# Antibody variants against ribosomal protein bS20

An arginine at the end of a helix is the landmark of this site on bS20, a small ribosomal subunit protein from Myxococcia. In the starting antibody Fv, light-chain loops gather around this arginine, while the heavy chain covers neighbouring helical surfaces rich in alanine.

Target sequence: MAHHKQAEKRNRQSQRRALRNKSVRTGVRTAIKKLRQALARAKPEEVQGLLRQAIRMLDRAHSKGVLTRRAASRRISQVARAAAAATRAKS

Starting design: VH: EVQLVESGGGLVKPGGSLRLSCAASGFTAGDSPMNWVRQAPGKGLEWVGRIWSKGLGGPTDYAAPVKGRFTISRDDSKNTLYLQMNSLKSEDTAVYYCTTVFLNLKSKSVVQYWGQGTLVTVSS VL: QSVLTQPPSVSGAPGQRVTISCTGSSSNIGGGNDVYWYQQLPGTAPKLIIYGNNKRQSGVPDRFSASKSGPSASLAITGLQAEDEADYYCQSYESGDNAIPVFGTGTKVTVL

This is the structural model for those sequences.
Amino acid sequence: MAHHKQAEKRNRQSQRRALRNKSVRTGVRTAIKKLRQALARAKPEEVQGLLRQAIRMLDRAHSKGVLTRRAASRRISQVARAAAAATRAKS
Amino acid sequence: EVQLVESGGGLVKPGGSLRLSCAASGFTAGDSPMNWVRQAPGKGLEWVGRIWSKGLGGPTDYAAPVKGRFTISRDDSKNTLYLQMNSLKSEDTAVYYCTTVFLNLKSKSVVQYWGQGTLVTVSS
Amino acid sequence: QSVLTQPPSVSGAPGQRVTISCTGSSSNIGGGNDVYWYQQLPGTAPKLIIYGNNKRQSGVPDRFSASKSGPSASLAITGLQAEDEADYYCQSYESGDNAIPVFGTGTKVTVL
Repeated sequence: MAHHKQAEKRNRQSQRRALRNKSVRTGVRTAIKKLRQALARAKPEEVQGLLRQAIRMLDRAHSKGVLTRRAASRRISQVARAAAAATRAKS
Repeated sequence: EVQLVESGGGLVKPGGSLRLSCAASGFTAGDSPMNWVRQAPGKGLEWVGRIWSKGLGGPTDYAAPVKGRFTISRDDSKNTLYLQMNSLKSEDTAVYYCTTVFLNLKSKSVVQYWGQGTLVTVSS
Repeated sequence: QSVLTQPPSVSGAPGQRVTISCTGSSSNIGGGNDVYWYQQLPGTAPKLIIYGNNKRQSGVPDRFSASKSGPSASLAITGLQAEDEADYYCQSYESGDNAIPVFGTGTKVTVL
């Protein structure tokens, strides 16, 4: 009886954690997809807001343990560089 | 300055293959989405495909008429985009352009660059 | 891929106004997707002249203007000049997640 109750509790906690991690990964993929679409569709008005959202989601992925600090920092640098390529104006 | 130069076009028989190149200078091609657009002689513009920047995962997308026959790739060490064209058909005859888009996020403006194009003729 | 419909040609005398229609559908322009316009001078690559429905590219004269309404867009050239003789293309995107470009059929502008 007691061992069954503890296994059910651990199962519920594991399911909640798995759902949160999936939601965080989906949020990252969605944010990056929206940024790609704005860049491809040449919508400069949308890029800064979408870049901020992608950075927020990557930071959250690190905070939730879905990404390592190094992986999150690398991807943040990459998406920021992709967005910054549009501001290259000087010779 | 930003410059795109296509090369590799020529005459090829139906069923043949060609590889086009797009040499980029003045920017890092791996940081920008890059597109191929074609124009049949005397006809309009048709989008062929796109490769996304590395920072955004680098996937490729293709127009339906070329899907499965054409492959876009990139060599970052040479700052060069490629279009591998297999199973060529007469309707693939066109000038092929590579293009990219830059956005100025402060002024909220757009700048596009196009190469000069390279002619592919598919004829028996 | 879908296509945006344009008249094959329009013409006008120097100083006149010409307009070029660009008709799409609910799957592209009518779905809220922006419209872009290109000028192609003979023997050259296309050049973007209008982006974001109605914004002129740097260096494009203010006699070029554009608008969008429902599934359609229009480019207007006032004060028509000889150097405006070119092919003009509209471009939008298919609605959805893939950012698939769709071009117009093209319009030849002739200056009489």

Structures and outcomes are all computed: each effect is judged by how a structure prediction model scores the interface, and nothing is measured experimentally. Numbering is sequential along each chain and follows no antibody scheme. Each variant is built on, and compared with, the best design so far, called the reference.

(1) Heavy-chain G55T/K108M with light-chain Y93V ranks level with the starting design and is not kept. Heavy-chain T55 packs against target Q78, which the glycine only grazes, and M108 lies against target P44 and E45 as the lysine does. Light-chain V93 still meets target R41 but lacks the tyrosine's hydrogen bond to the target A40 backbone. These changes may be individually minor, or they may cancel.

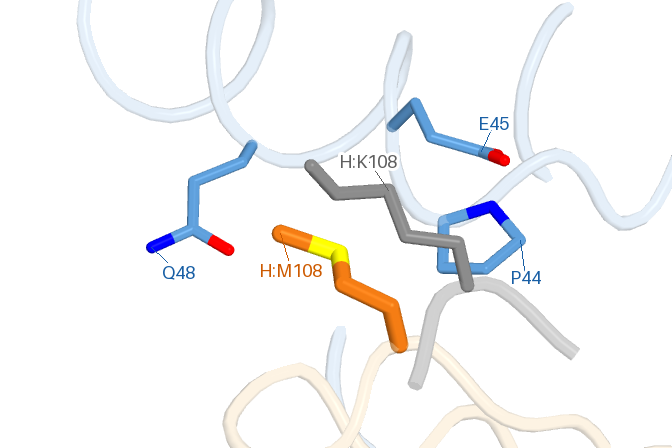
Heavy-chain K108M near target P44, E45 and Q48, with the old side chain gray, the new one orange and target residues blue. Here and below, any dashes link polar atoms that lie close in one sampled model; the text follows the consensus of the predictions, so the two can differ.

(2) Heavy-chain L56Q/F102W with light-chain K55H is predicted to be harmless but no help, so the reference stands. The polar heavy-chain Q56 retains packing against target R36 but gives up L35, A82 and a hydrogen bond to R36. Light-chain H55 loses the salt bridge to target E45. The larger heavy-chain W102 reaches target A89, and light-chain Y36 engages target A42, possibly offsetting those losses.

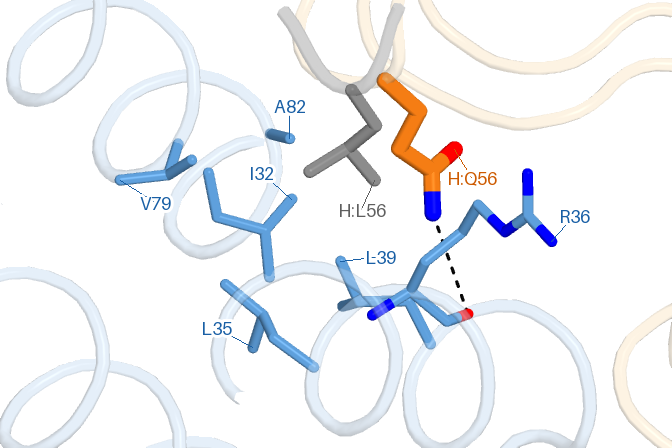
Heavy-chain L56Q among target I32, L35, R36, L39, V79 and A82.

(3) Light-chain G96Q leaves the ranking essentially unchanged and is set aside. The glycine backbone hydrogen-bonds to target R41, whereas the glutamine has no consistent contact, suggesting that this bond is dispensable.

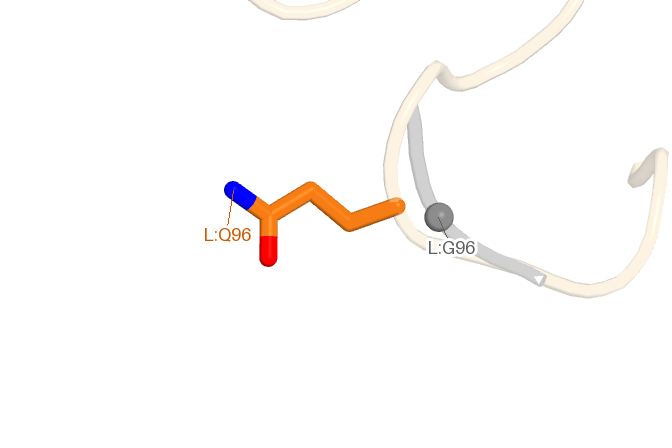
Light-chain G96Q, with no target residue near enough to draw.

(4) Heavy-chain D31N/S32E/L103M is comparable to the reference by the score and is not adopted. Position 31 shifts from target R81 to A85, which E32 also contacts. The flexible M103 adds packing against target K43 and V47 while losing it at A86, and its backbone pairs with target A86, R88 and A89 instead of A86 and T87. The contacts are rearranged without a net predicted gain.

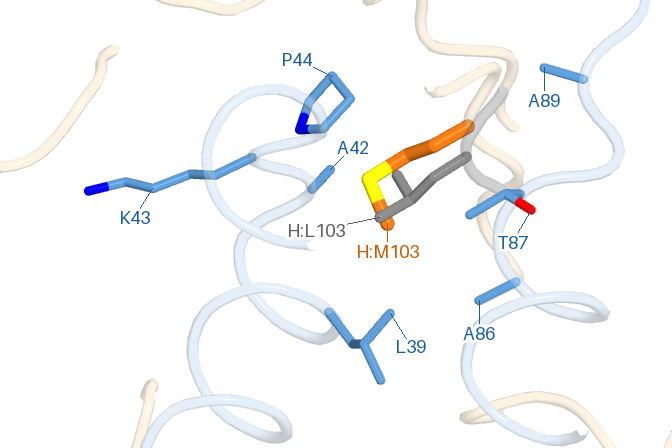
Heavy-chain L103M beside target L39, A42, K43, P44, A86, T87 and A89.

(5) Light-chain Y93F ranks higher and becomes the reference. Removing the hydroxyl ends the hydrogen bond to the target A40 backbone, and the ring now packs against A40 as well as R41. Heavy-chain W52, P59 and L103 gain packing against target L39, R36 and T87, respectively, while heavy-chain V110 leaves target P44. A nonpolar ring plausibly suits the alanine's methyl group, a contact the smaller valine of variant 1 does not make.

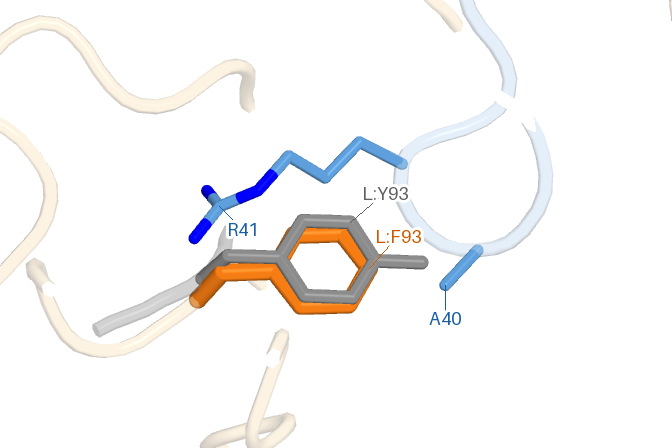
Light-chain Y93F next to target A40 and R41.

(6) Heavy-chain W52Y is predicted to be helpful and is carried forward. The tyrosine keeps the tryptophan's contacts with target R36 and A40 but releases L39. Heavy-chain P33 takes up target L39, and heavy-chain R50 and L56 reach target A40 and V79, respectively, although heavy-chain F102 loses target A85. The smaller ring may let the surrounding loops settle closer to the helices.

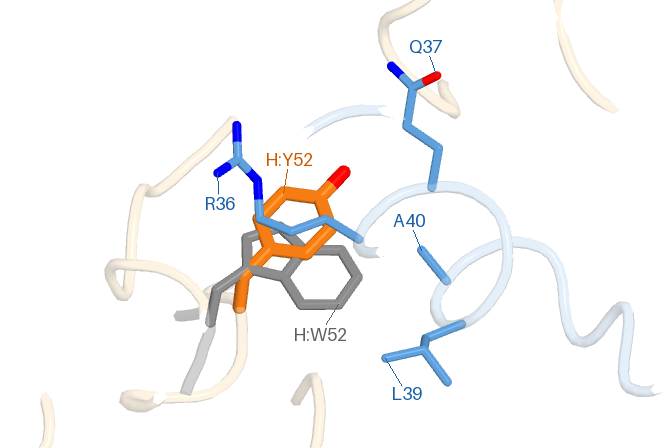
Heavy-chain W52Y with target R36, Q37, L39 and A40.

(7) Heavy-chain S32N with light-chain N98T is superior by the score, and both edits join the reference. Heavy-chain N32 brushes target A85 and A86, where the serine has no stable contact. Light-chain T98, like the asparagine, skims target K33 and Q37, and now also R41. Heavy-chain Y52 shifts from target A40 to Q37, while light-chain N33 and D97 lose hydrogen bonds to target R41 and Q37, respectively. These contacts do not clearly explain the gain, and neither edit can be credited alone.

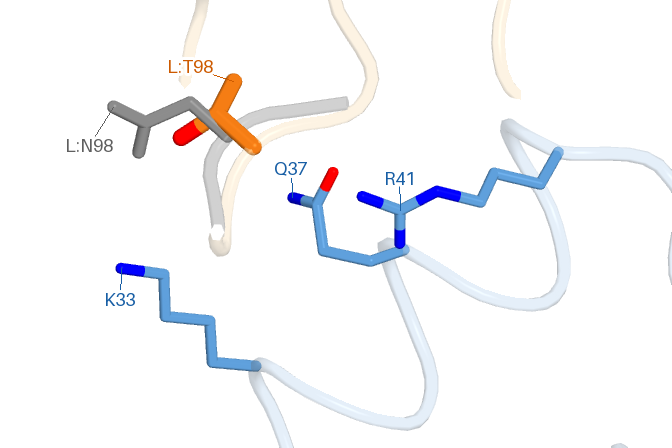
Light-chain N98T near target K33, Q37 and R41.

(8) Heavy-chain S107D is predicted to be neutral and is dropped. Neither residue holds a contact with the target, so the added negative charge apparently finds no partner, even on this basic protein.

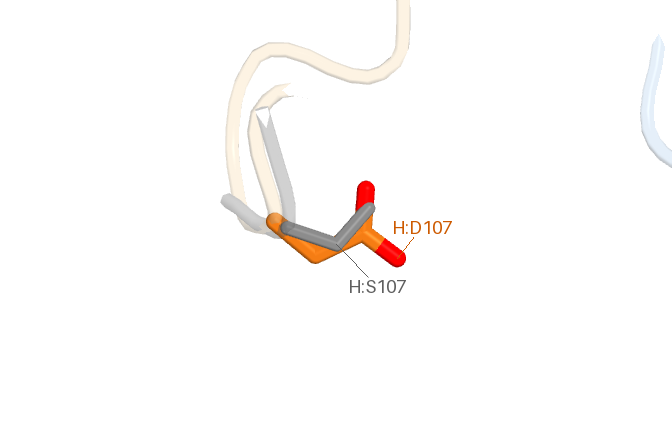
Heavy-chain S107D, with no target residue in drawing range.

(9) Heavy-chain P59K ranks lower, and the proline stays. Proline rests against target R36, whereas lysine hardly meets it. Heavy-chain Y52 trades its packing and hydrogen bond with target Q37 for contact with A40, and heavy-chain L56 loses target I32. A hydrogen bond from light-chain N33 to target R41 and a salt bridge from light-chain D97 to target K33 do not compensate. Lost packing and a positive charge near the arginine are both plausible causes.

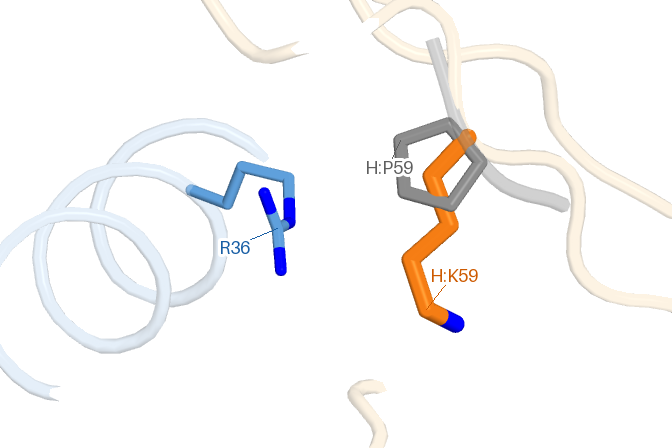
Heavy-chain P59K beside target R36.

(10) Heavy-chain L56V/P59Y/K108Y ranks alongside the reference and does not replace it. The shorter V56 holds target I32, L35 and R36 but loses V79, A82 and the hydrogen bond to R36. Y59 preserves packing against target R36, and Y108 against target P44 and E45. Together with variant 9, this suggests that position 59 depends more on uncharged packing than on proline itself, though the accompanying edits could mask a cost.

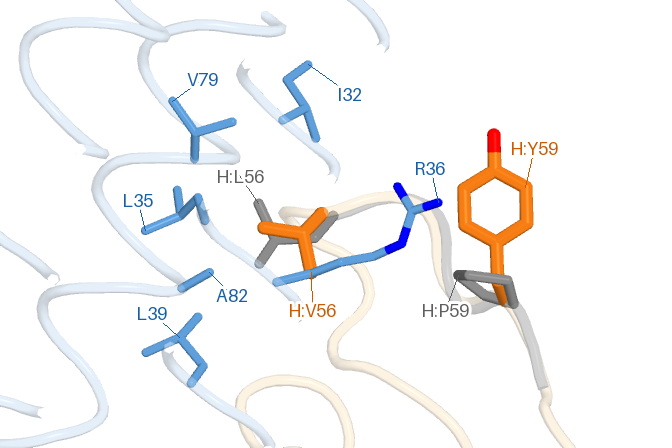
Heavy-chain L56V/P59Y with target I32, L35, R36, L39, V79 and A82.

(11) Heavy-chain A29V makes no appreciable difference to the ranking, leaving the reference in place. Neither side chain steadily engages the target. Elsewhere, light-chain A99 gains contact with target A40, and heavy-chain V110 loses target P44.

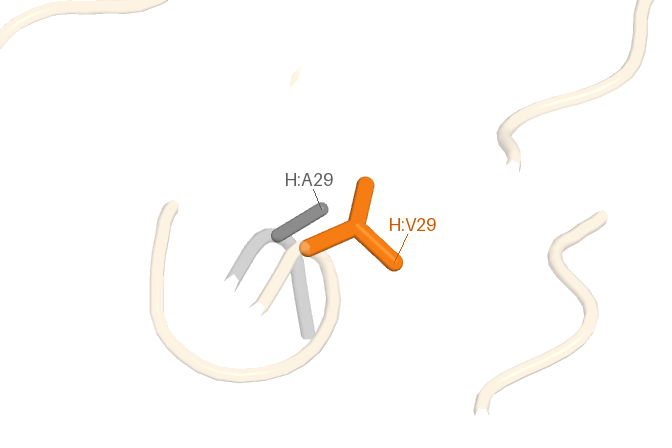
Heavy-chain A29V, with no target residue close enough to show.

(12) Heavy-chain A29V/P33L/S53A ranks higher and is taken as the new reference. L33 packs against target A40, where the proline meets L39, while V29 stays off the target and A53, like the serine, only grazes target A82. Heavy-chain V2 and the G26 backbone now engage target K90, and heavy-chain N32 settles against target A85. Heavy-chain R50 and Y52 lose target A40 and Q37, respectively. Since A29V alone is neutral, the gain probably involves P33L, S53A or the combination; replacing the rigid proline may let the first heavy-chain loop reposition.

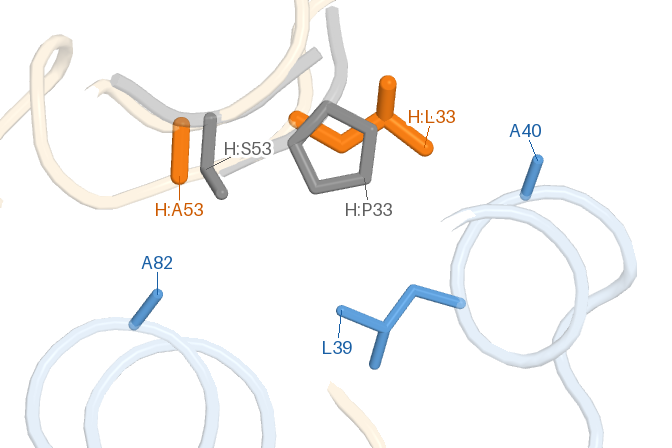
Heavy-chain P33L/S53A near target L39, A40 and A82.

(13) Light-chain D97L is predicted to be harmless, but brings no gain and is not retained. Leucine gives up the aspartate's packing and salt bridge with target K33, packs against target Q37 instead, and keeps its backbone hydrogen bond to Q37. The charge pair therefore appears replaceable.

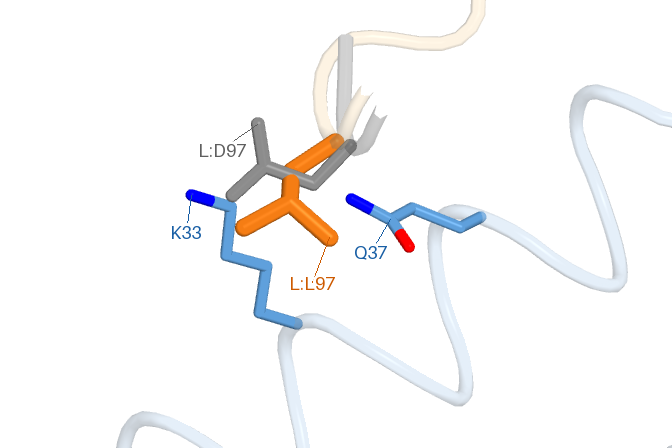
Light-chain D97L with target K33 and Q37.

(14) With light-chain D34Q, the ranking holds steady and the reference is unchanged. The salt bridge to target K43 becomes a packing contact, and heavy-chain G26 loses its hydrogen bond to target K90. A negative charge seems unnecessary here.

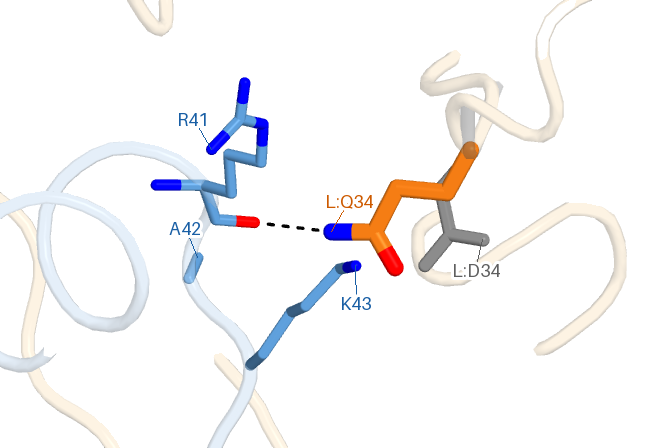
Light-chain D34Q beside target R41, A42 and K43.

(15) Light-chain D34E is on a par with the reference by the score and is not kept. The longer glutamate forms salt bridges with both target K43 and R41 and packs against R41, while light-chain G96 loses its hydrogen bond to that arginine. One polar partner may simply displace another.

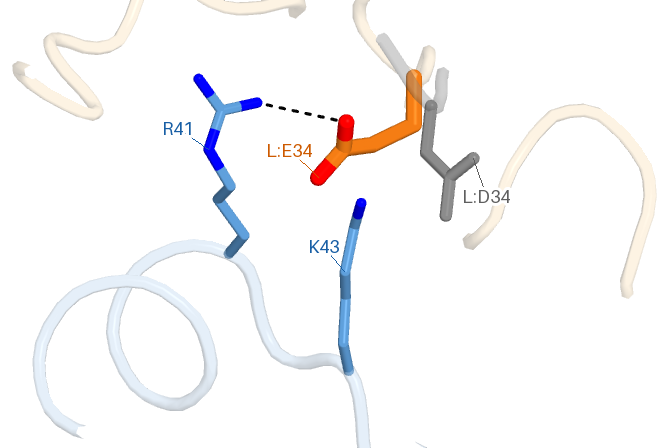
Light-chain D34E with target R41 and K43.

The best design is variant 12, which ranks far higher than the start and has a confidently predicted interface. It carries heavy-chain A29V/S32N/P33L/W52Y/S53A and light-chain Y93F/N98T.

Final design: VH: EVQLVESGGGLVKPGGSLRLSCAASGFTVGDNLMNWVRQAPGKGLEWVGRIYAKGLGGPTDYAAPVKGRFTISRDDSKNTLYLQMNSLKSEDTAVYYCTTVFLNLKSKSVVQYWGQGTLVTVSS VL: QSVLTQPPSVSGAPGQRVTISCTGSSSNIGGGNDVYWYQQLPGTAPKLIIYGNNKRQSGVPDRFSASKSGPSASLAITGLQAEDEADYYCQSFESGDTAIPVFGTGTKVTVL

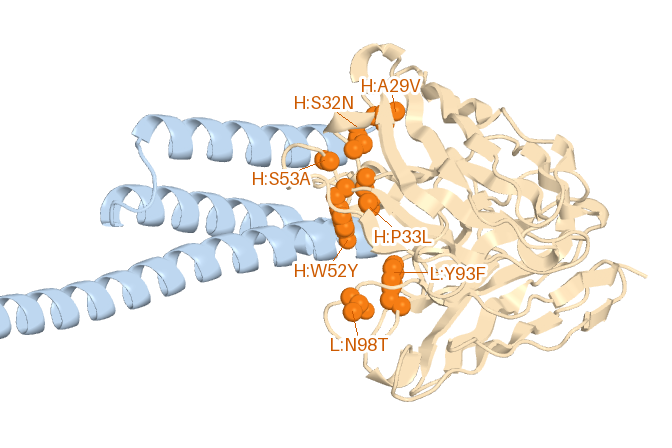
The final complex, with the target pale blue, the binder pale orange and side chains that differ from the start as orange spheres.

Against this target, the predictions favor well-fitted, uncharged packing along the helix from R36 to R41. The clearest preferences, each isolated by a single edit, are phenylalanine over tyrosine at light-chain 93 and tyrosine over tryptophan at heavy-chain 52. Heavy-chain L33, L56 and P59 extend this surface, although L33, like heavy-chain N32 and A53 and light-chain T98, is supported only as part of a group. Hydrophobic heavy-chain F102, L103, L105 and V110 cover the target around A42, P44 and A86, while light-chain N33, Y36 and G96 hydrogen-bond to target R41.

The predictions argue against lysine at heavy-chain 59, beside target R36, where an uncharged ring is tolerated. They give no reason to add acidic residues merely because the target is basic: the salt bridges tested can be removed or added with little effect, and lone edits away from the interface bring no gain.